Minibinder replacements at an SRP19 interface

The target is the signal recognition particle 19 kDa protein (SRP19) from Caldivirga.

Target sequence: MGKKDYWVVWRINIDSTVSRSNGRVVPRQLAVDKPTLEEIAKAASMLGLKYEAHPEKKHPRHWFEEDYVGCIYVYKVDDYSRRSLIKKLAQIVKSSRRGG

Starting binder sequence: SSLSAREERERAKRVKRIVRKPLSQFLSEDNIEEEDYVDFVIGLIKYLSQQVSKKDAQEILNEALRRIAKKKERVKKEEEEEKKKKSHQ

This is the structural model for those sequences.
Amino acid sequence: MGKKDYWVVWRINIDSTVSRSNGRVVPRQLAVDKPTLEEIAKAASMLGLKYEAHPEKKHPRHWFEEDYVGCIYVYKVDDYSRRSLIKKLAQIVKSSRRGG
Amino acid sequence: SSLSAREERERAKRVKRIVRKPLSQFLSEDNIEEEDYVDFVIGLIKYLSQQVSKKDAQEILNEALRRIAKKKERVKKEEEEEKKKKSHQ
């Protein structure tokens, strides 16, 4: 029974190439093709959130697969639920790729 | 047949060795949630089914499940000891 003051946001949580059963948590139309952890971290920074990047951490379900690594710890704030935070991060990454 | 059996045994030994370190790394994580244990086991089953026979997969999985159970018992004991200390204050 863990006590965490942060959410774990996996790179694959917003990856349009990953199925929901494999870890995507946003609609595919909101998701981004193979997002980088740097892009997600920058999105968290733009929201003024405290975060820690962990590019080497493996998703438990994909522990034996290489393509499903990378997460950030985003310290919890009352403004967001985990899901609403991940959706906002996806929106920012997607907007950033479109030039702006 | 005996050659095929030897190849199967060698593959099982290699896969067992490959699994050992990742399993130890997983179990060394802090605050492993039950969902994480379930996810890890599902992922391990998938990996093993692609690498070795059902018999060898079950052997490797059983060892992993034994180590998971041991970790859960250690965490439970630590939680009980912490509660006991608080009840004596």

All structures and binding effects here are computed estimates that only experiments could confirm.

Q: What does L44T, in the binder's second helix, do to the starting design?

A: The modelled interface improves. Leu44 packs against the target's Phe64, whereas Thr44 hydrogen-bonds to the target's Trp63. Nearby contacts rearrange: binder Pro22 trades its backbone hydrogen bond to that tryptophan for packing, and Val19 joins it as Phe26 withdraws. A small hydroxyl side chain probably suits this spot because tryptophan offers a polar NH beside its greasy surface. This mutant becomes the parent, the design against which the next is compared.

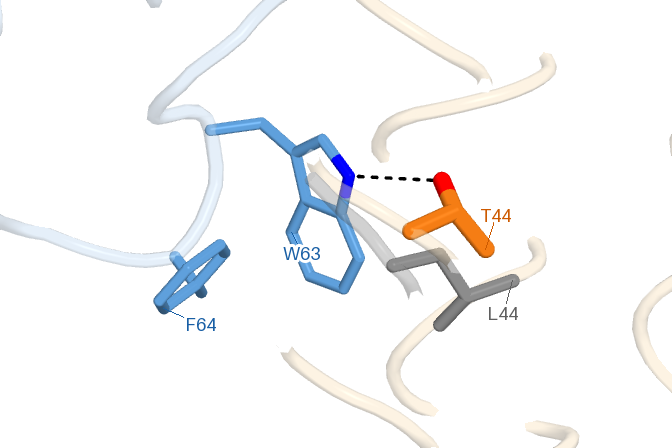
L44T beside target Trp63 and Phe64, with the old side chain gray, the new one orange and target residues blue. Only one of the repeated predictions is pictured each time, with dashes for its possible hydrogen bonds; a bond that most other predictions lack is treated as absent in the text.

Q: How does Y47L, one turn further along, compare?

A: It ranks lower and is not kept. Tyr47 and Leu47 both pack against target Trp63 and Phe64, so the contacts alone do not explain the result. A flat ring may fit this aromatic pair better than a branched chain.

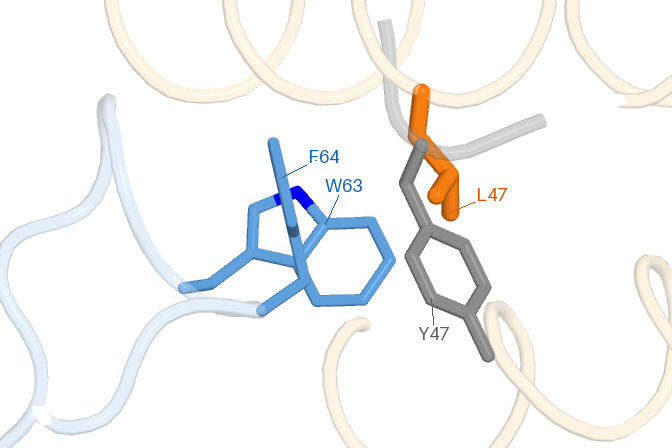
Y47L with target Trp63 and Phe64.

Q: What follows from D30R+D36T, in the binder's loop and second helix?

A: The pair is predicted to be severely damaging. In the parent, Asp30 only grazes target Lys4, and Asp36 grazes target Pro60. The mutant cannot be placed reliably on the target, so its contacts are unknown. Removing two negative charges and adding a positive one near a lysine-rich surface may be unfavorable, but the replacements cannot be judged separately. The parent stays.

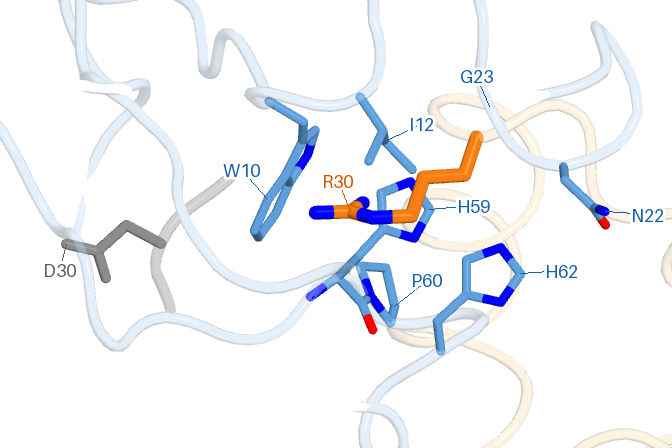
D30R laid onto the parent's pose, near target Trp10, His59, Pro60 and His62.

Q: And D30L on its own?

A: It underperforms badly in silico and is dropped. The binder shifts, leaving Leu30 faintly touching target Lys57 and Lys58 instead of Lys4. Binder Glu29 loses its salt bridge to target Lys57, and binder Phe26 leaves target Pro60. Even a lightly contacting aspartate can matter, perhaps through its charge or by shaping the loop.

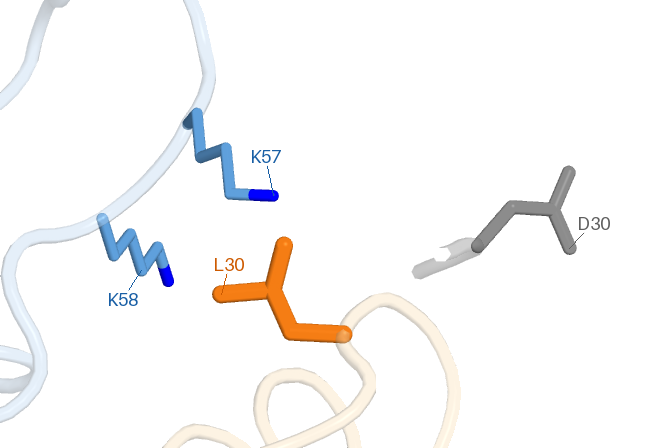
D30L with target Lys57 and Lys58, the old binder laid onto the new pose.

Q: What happens with P22A+Q25E in the first helix?

A: This mutant is predicted to strengthen binding and becomes the parent. Ala22 packs on target Trp63 as Pro22 did, and binder Ile18 now joins in. Gln25 has no lasting partner, but Glu25 forms a salt bridge with target Lys58. The charge pairing and alanine's better fit to helical geometry are both plausible contributors, and neither is tested alone.

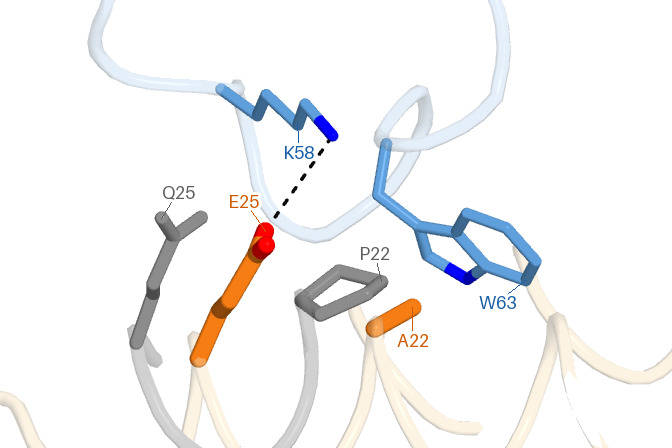
P22A+Q25E with target Lys58 and Trp63.

Q: How does D36W+Q50M+K54P, spanning the second and third helices, fare?

A: It outperforms the parent in silico, and all three replacements carry forward. Where Asp36 only skims the surface, Trp36 packs against target Val8, Trp10, Pro60 and Arg82. Its broad ring can cover both nonpolar side chains and the flat face of an arginine. Met50 packs on target Phe64, which Gln50 hardly reaches, while position 54 has no steady contact before or after. The binder's loop also engages: Glu29 hydrogen-bonds to target Tyr6 and packs on target Tyr73, and Asp30 rests against target Lys3. This mutant alone cannot apportion the credit.

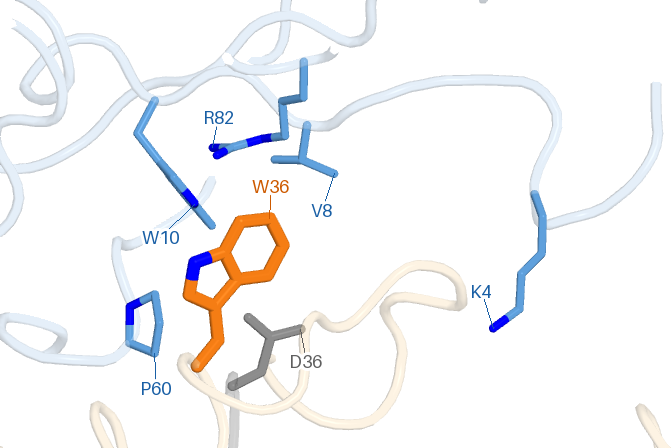
D36W with target Lys4, Val8, Trp10, Pro60 and Arg82.

Q: What is the effect of E29A+W36D?

A: The modelled interface deteriorates, so the parent stands. Ala29 offers nothing in place of Glu29's salt bridge to target Lys57 and hydrogen bonds to target Tyr6 and Tyr73. Asp36 gives up the tryptophan's packing, and binder Asn31 loses its hydrogen bond to the backbone of target Tyr6. Either replacement could account for the decline.

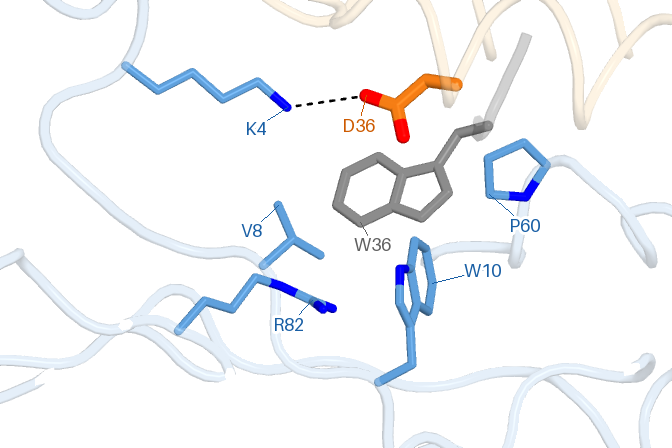
W36D with target Lys4, Val8, Trp10, Pro60 and Arg82.

Q: Where does A22P+T44S+K46E rank?

A: It ranks far lower and is set aside. The binder shifts, with Pro22 packing on target Phe64 instead of Trp63, and binder Ile18 and Val19 leaving that tryptophan too. Ser44 keeps a hydroxyl but not the hydrogen bond made by Thr44. Glu46 forms a salt bridge with target Arg61, replacing Lys46's packing on target Phe64. The new charge pair apparently cannot offset the disruption, though no single replacement can be blamed.

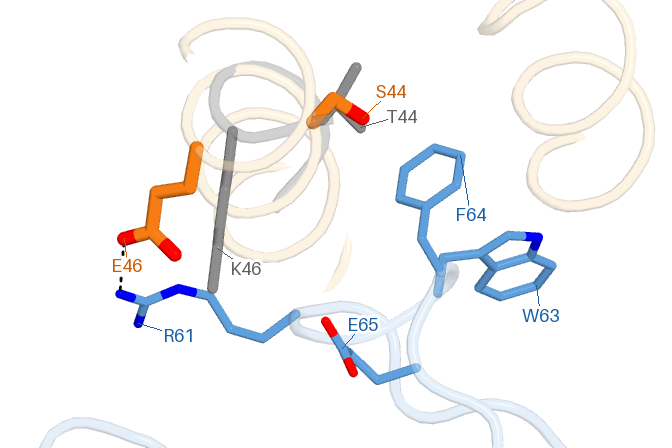
K46E and T44S with target Arg61, Trp63, Phe64 and Glu65.

Q: What does F26L do in the first helix?

A: It is predicted to weaken binding sharply, and Phe26 stays. Leu26 still packs on target Pro60, but other contacts disappear: binder Glu29 stops packing on target Tyr73, Asn31 on target Tyr6, and Trp36 on target Arg82. Aromatic rings stack well on proline, and this one may also help position the neighboring loop.

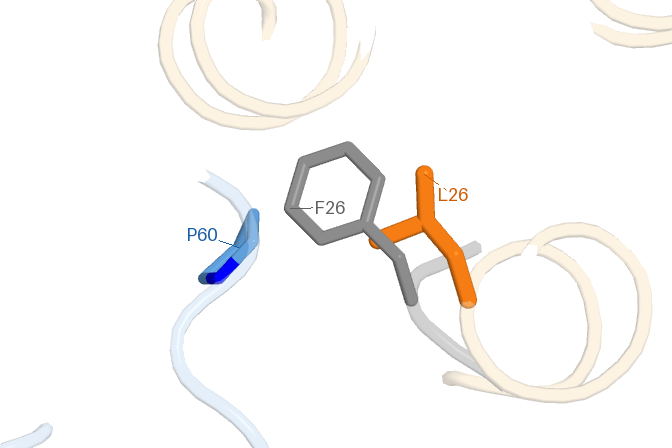
F26L with target Pro60.

Q: What about the combination F26L+D30Q?

A: This ranks lower than the parent, though by less than F26L alone, and is not kept. Leu26 again packs on target Pro60, while Gln30 exchanges Asp30's contact with target Lys3 for glancing ones with target Gly2 and Tyr6. Binder Trp36 loses target Arg82, and binder Phe40 loses target Pro60. A new hydrogen bond from binder Asn31 to the backbone of target Lys4 might soften the loss.

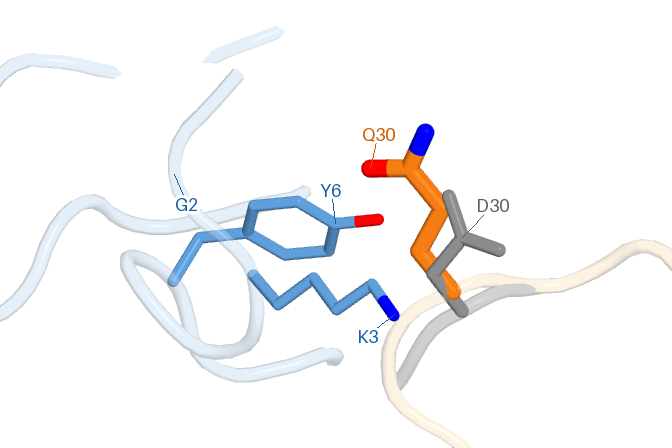
D30Q with target Gly2, Lys3 and Tyr6.

Q: How does A22M+G43W, with a replacement in each of the first two helices, perform?

A: It underperforms heavily in silico, and the parent is unchanged. No trustworthy bound arrangement emerges. In the parent, Ala22 lies against target Trp63, and Gly43 sits just within reach of target Arg61, Trp63 and Phe64. Both replacements add bulk near the same tryptophan, so crowding is a reasonable guess, especially where there was no side chain.

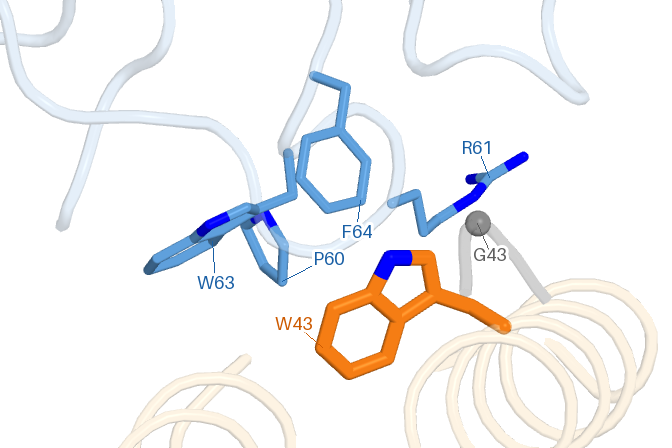
G43W with target Pro60, Arg61, Trp63 and Phe64.

Q: What comes of E33Q+D39L+F40R?

A: The set is predicted to be highly damaging and is discarded. Again the model cannot settle on a binding position. In the parent, Glu33 brushes target Arg82, Asp39 forms a salt bridge with target Arg61, and Phe40 packs on target Pro60 and Trp63. Losing two acids and putting a positive charge on a nonpolar patch could each contribute.

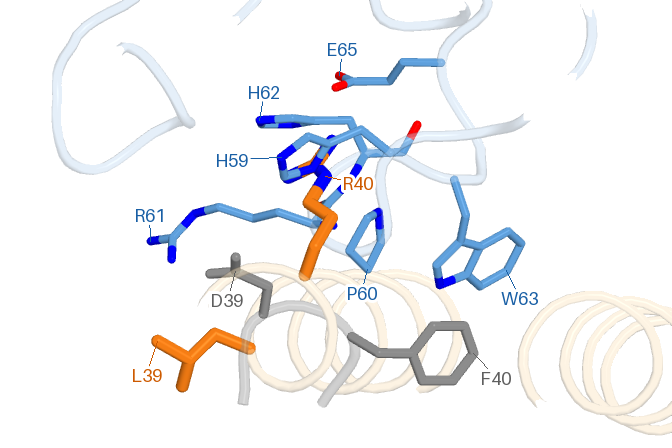
F40R and D39L laid onto the parent's pose, near target Pro60, Arg61 and Trp63.

Q: How does D30Q+D39Y compare?

A: The modelled interface deteriorates, and neither replacement is kept. Tyr39 retains packing on target Pro60 and Arg61 and adds target His59, but cannot make Asp39's salt bridge. Gln30 leaves target Lys3 and only skims target Lys4 and Tyr6. The extra packing seems a poor trade for two negative charges facing a basic surface.

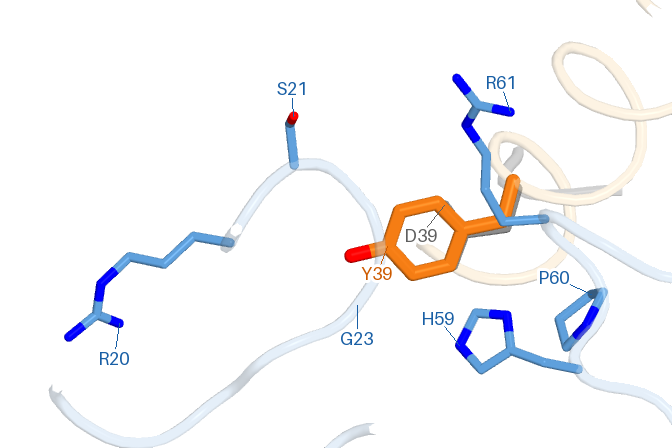
D39Y with target His59, Pro60 and Arg61.

Q: What does W36D do by itself?

A: It is predicted to weaken binding, so Trp36 stays. Asp36 just reaches target Pro60 and misses target Val8, Trp10 and Arg82. The loop loosens too, as binder Glu29 loses its hydrogen bond to target Tyr6 and its packing on target Tyr73. This isolates a benefit of the tryptophan and suggests that it supports the loop's contacts. It also means the decline with E29A+W36D does not establish Glu29's own worth.

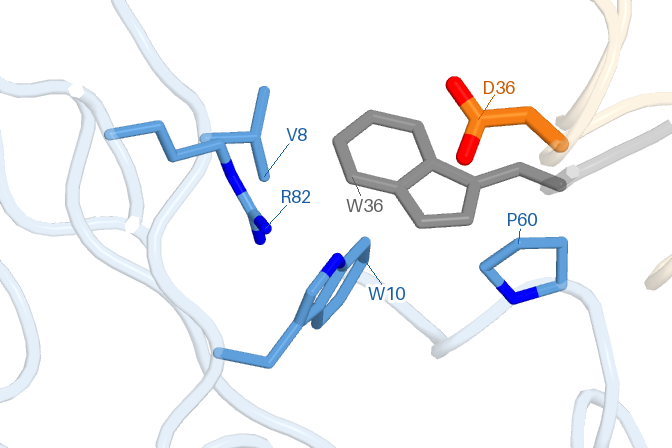
W36D with target Val8, Trp10, Pro60 and Arg82.

Q: What is the outcome of N31D+E33D+M50F?

A: The mutant ranks much lower and is dropped. Asp31 lies against target Lys3 and Lys4, abandoning Asn31's hydrogen bond to the backbone of target Tyr6. Asp33 loses a faint contact with target Arg82, Phe50 fails to keep Met50's packing on target Phe64, and binder Trp36 slips off target Val8. Asparagine can donate a hydrogen bond where aspartate cannot, which may matter, although three things change at once.

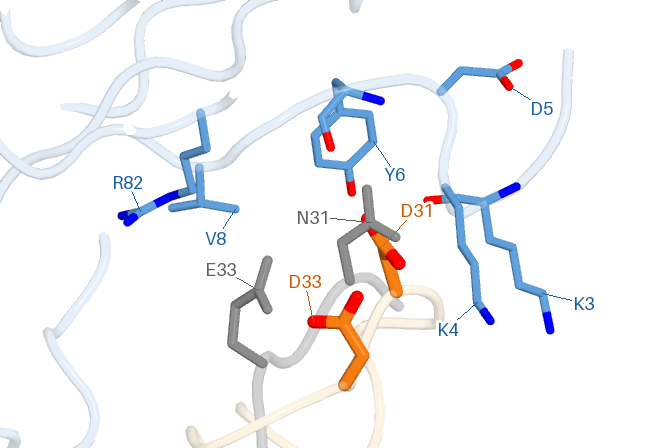
N31D and E33D with target Lys3, Lys4, Tyr6 and Arg82.

Q: How does E25Y, in the first helix, fare?

A: It underperforms in silico, and Glu25 is retained. Tyr25 packs on target Lys58 and hydrogen-bonds to its backbone, replacing the salt bridge. The binder shifts, giving Phe26 more contacts but costing Glu29 its hydrogen bonds to target Tyr6 and Tyr73. Glutamate appears to pair with the lysine while keeping the loop better aligned.

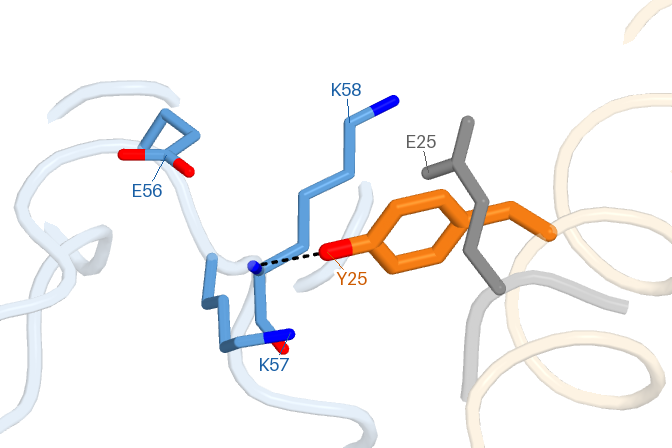
E25Y with target Glu56, Lys57 and Lys58.

Q: What happens with A22I+K46H?

A: The modelled interface deteriorates greatly, so the parent remains. Ile22 keeps the packing on target Trp63 and adds target Lys58, while His46 packs on target Phe64 as Lys46 does. These contacts do not explain the drop. Branched isoleucine may fit poorly where alanine sits, but the histidine could equally be responsible.

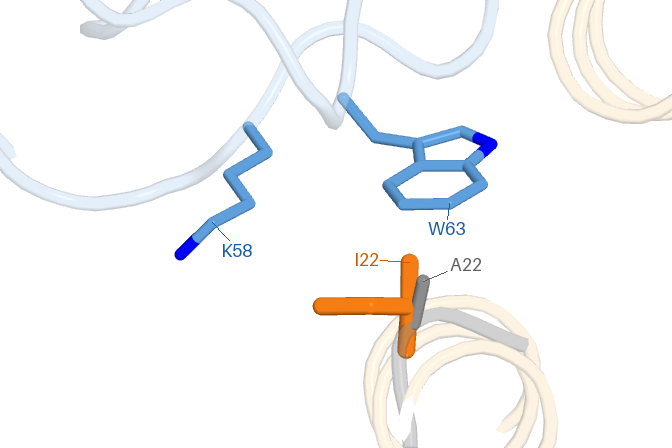
A22I with target Lys58 and Trp63.

Q: What does E78L+E79Q do in the third helix?

A: It is predicted to be damaging and is not adopted. Glu78 and Glu79 form salt bridges with target Lys3 and Lys4, respectively. Leu78 has no steady partner, Gln79 only brushes target Met1, and binder Glu29 loses both target tyrosines. Some negative charge here may help secure the target's basic amino terminus.

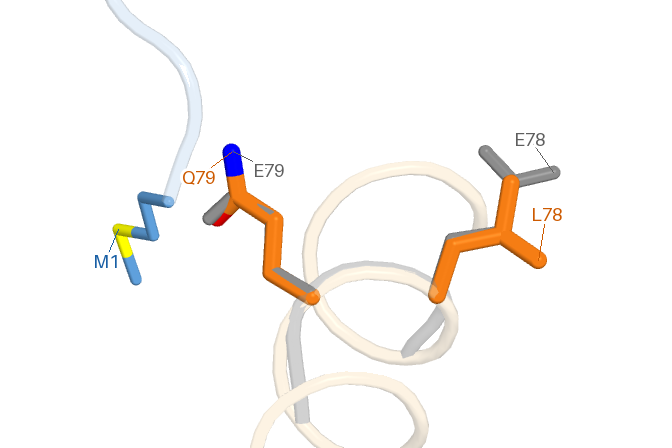
E79Q and E78L with target Met1, the old binder laid onto the new pose.

Q: And V75L+E79R, in the same helix?

A: The pair is predicted to be tolerated, ranking about level with the parent, which is kept. Leu75 loses Val75's slight contact with target Lys4, and Arg79 puts a like charge near that lysine in place of a salt bridge. Exposed, flexible charges may contribute little. Glu79 thus looks dispensable, hinting that Glu78, or having at least one acid here, matters more.

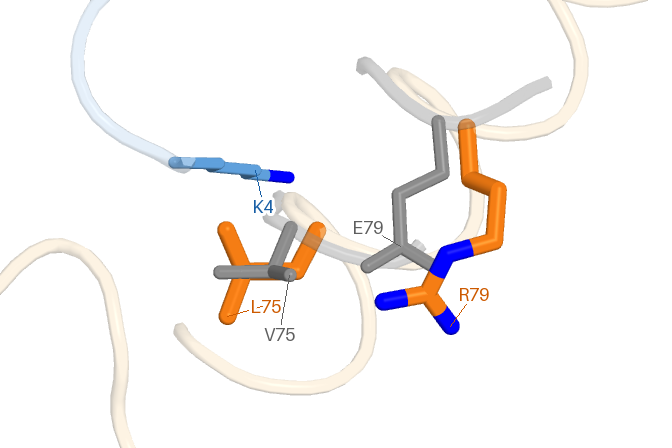
E79R and V75L with target Lys4.

The best design overall carries P22A+Q25E+D36W+L44T+Q50M+K54P. It ranks far higher than the starting design, and its interface is predicted with confidence.

Final binder sequence: SSLSAREERERAKRVKRIVRKALSEFLSEDNIEEEWYVDFVIGTIKYLSMQVSPKDAQEILNEALRRIAKKKERVKKEEEEEKKKKSHQ

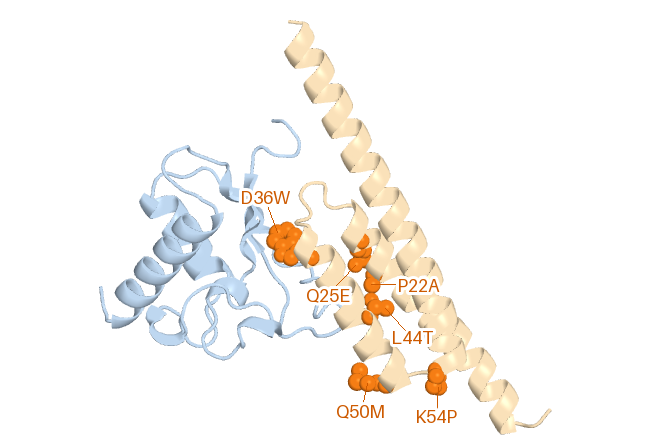
The whole final complex, with the target pale blue, the binder pale orange and side chains that differ from the start as orange spheres.

The predictions favor a binder that wraps the target's Pro60, Trp63 and Phe64 in closely fitted side chains. Aromatic Phe26 and Tyr47 and hydrogen-bonding Thr44 have support from single replacements, as does Trp36, which extends the packing to target Val8, Trp10 and Arg82. Binder Ile18, Val19, Phe40, Ile42, Lys46 and Met50 complete the modelled surface. Small residues at 22 and 43 look safest, although that evidence comes from combined replacements.

Around this core, the predictions favor acids facing the target's basic residues: binder Glu25 at Lys58, Glu29 at Lys57, Asp39 at Arg61, and Asp30 and Glu78 near Lys3. The highest-ranking arrangement also holds binder Glu29 and Asn31 against target Tyr6, with Glu29 reaching target Tyr73. The predictions argue against trading the aromatics at 26 and 47 for leucine, making position 30 hydrophobic, stripping several acids at once, or gaining a local contact at the cost of the loop's hydrogen bonds.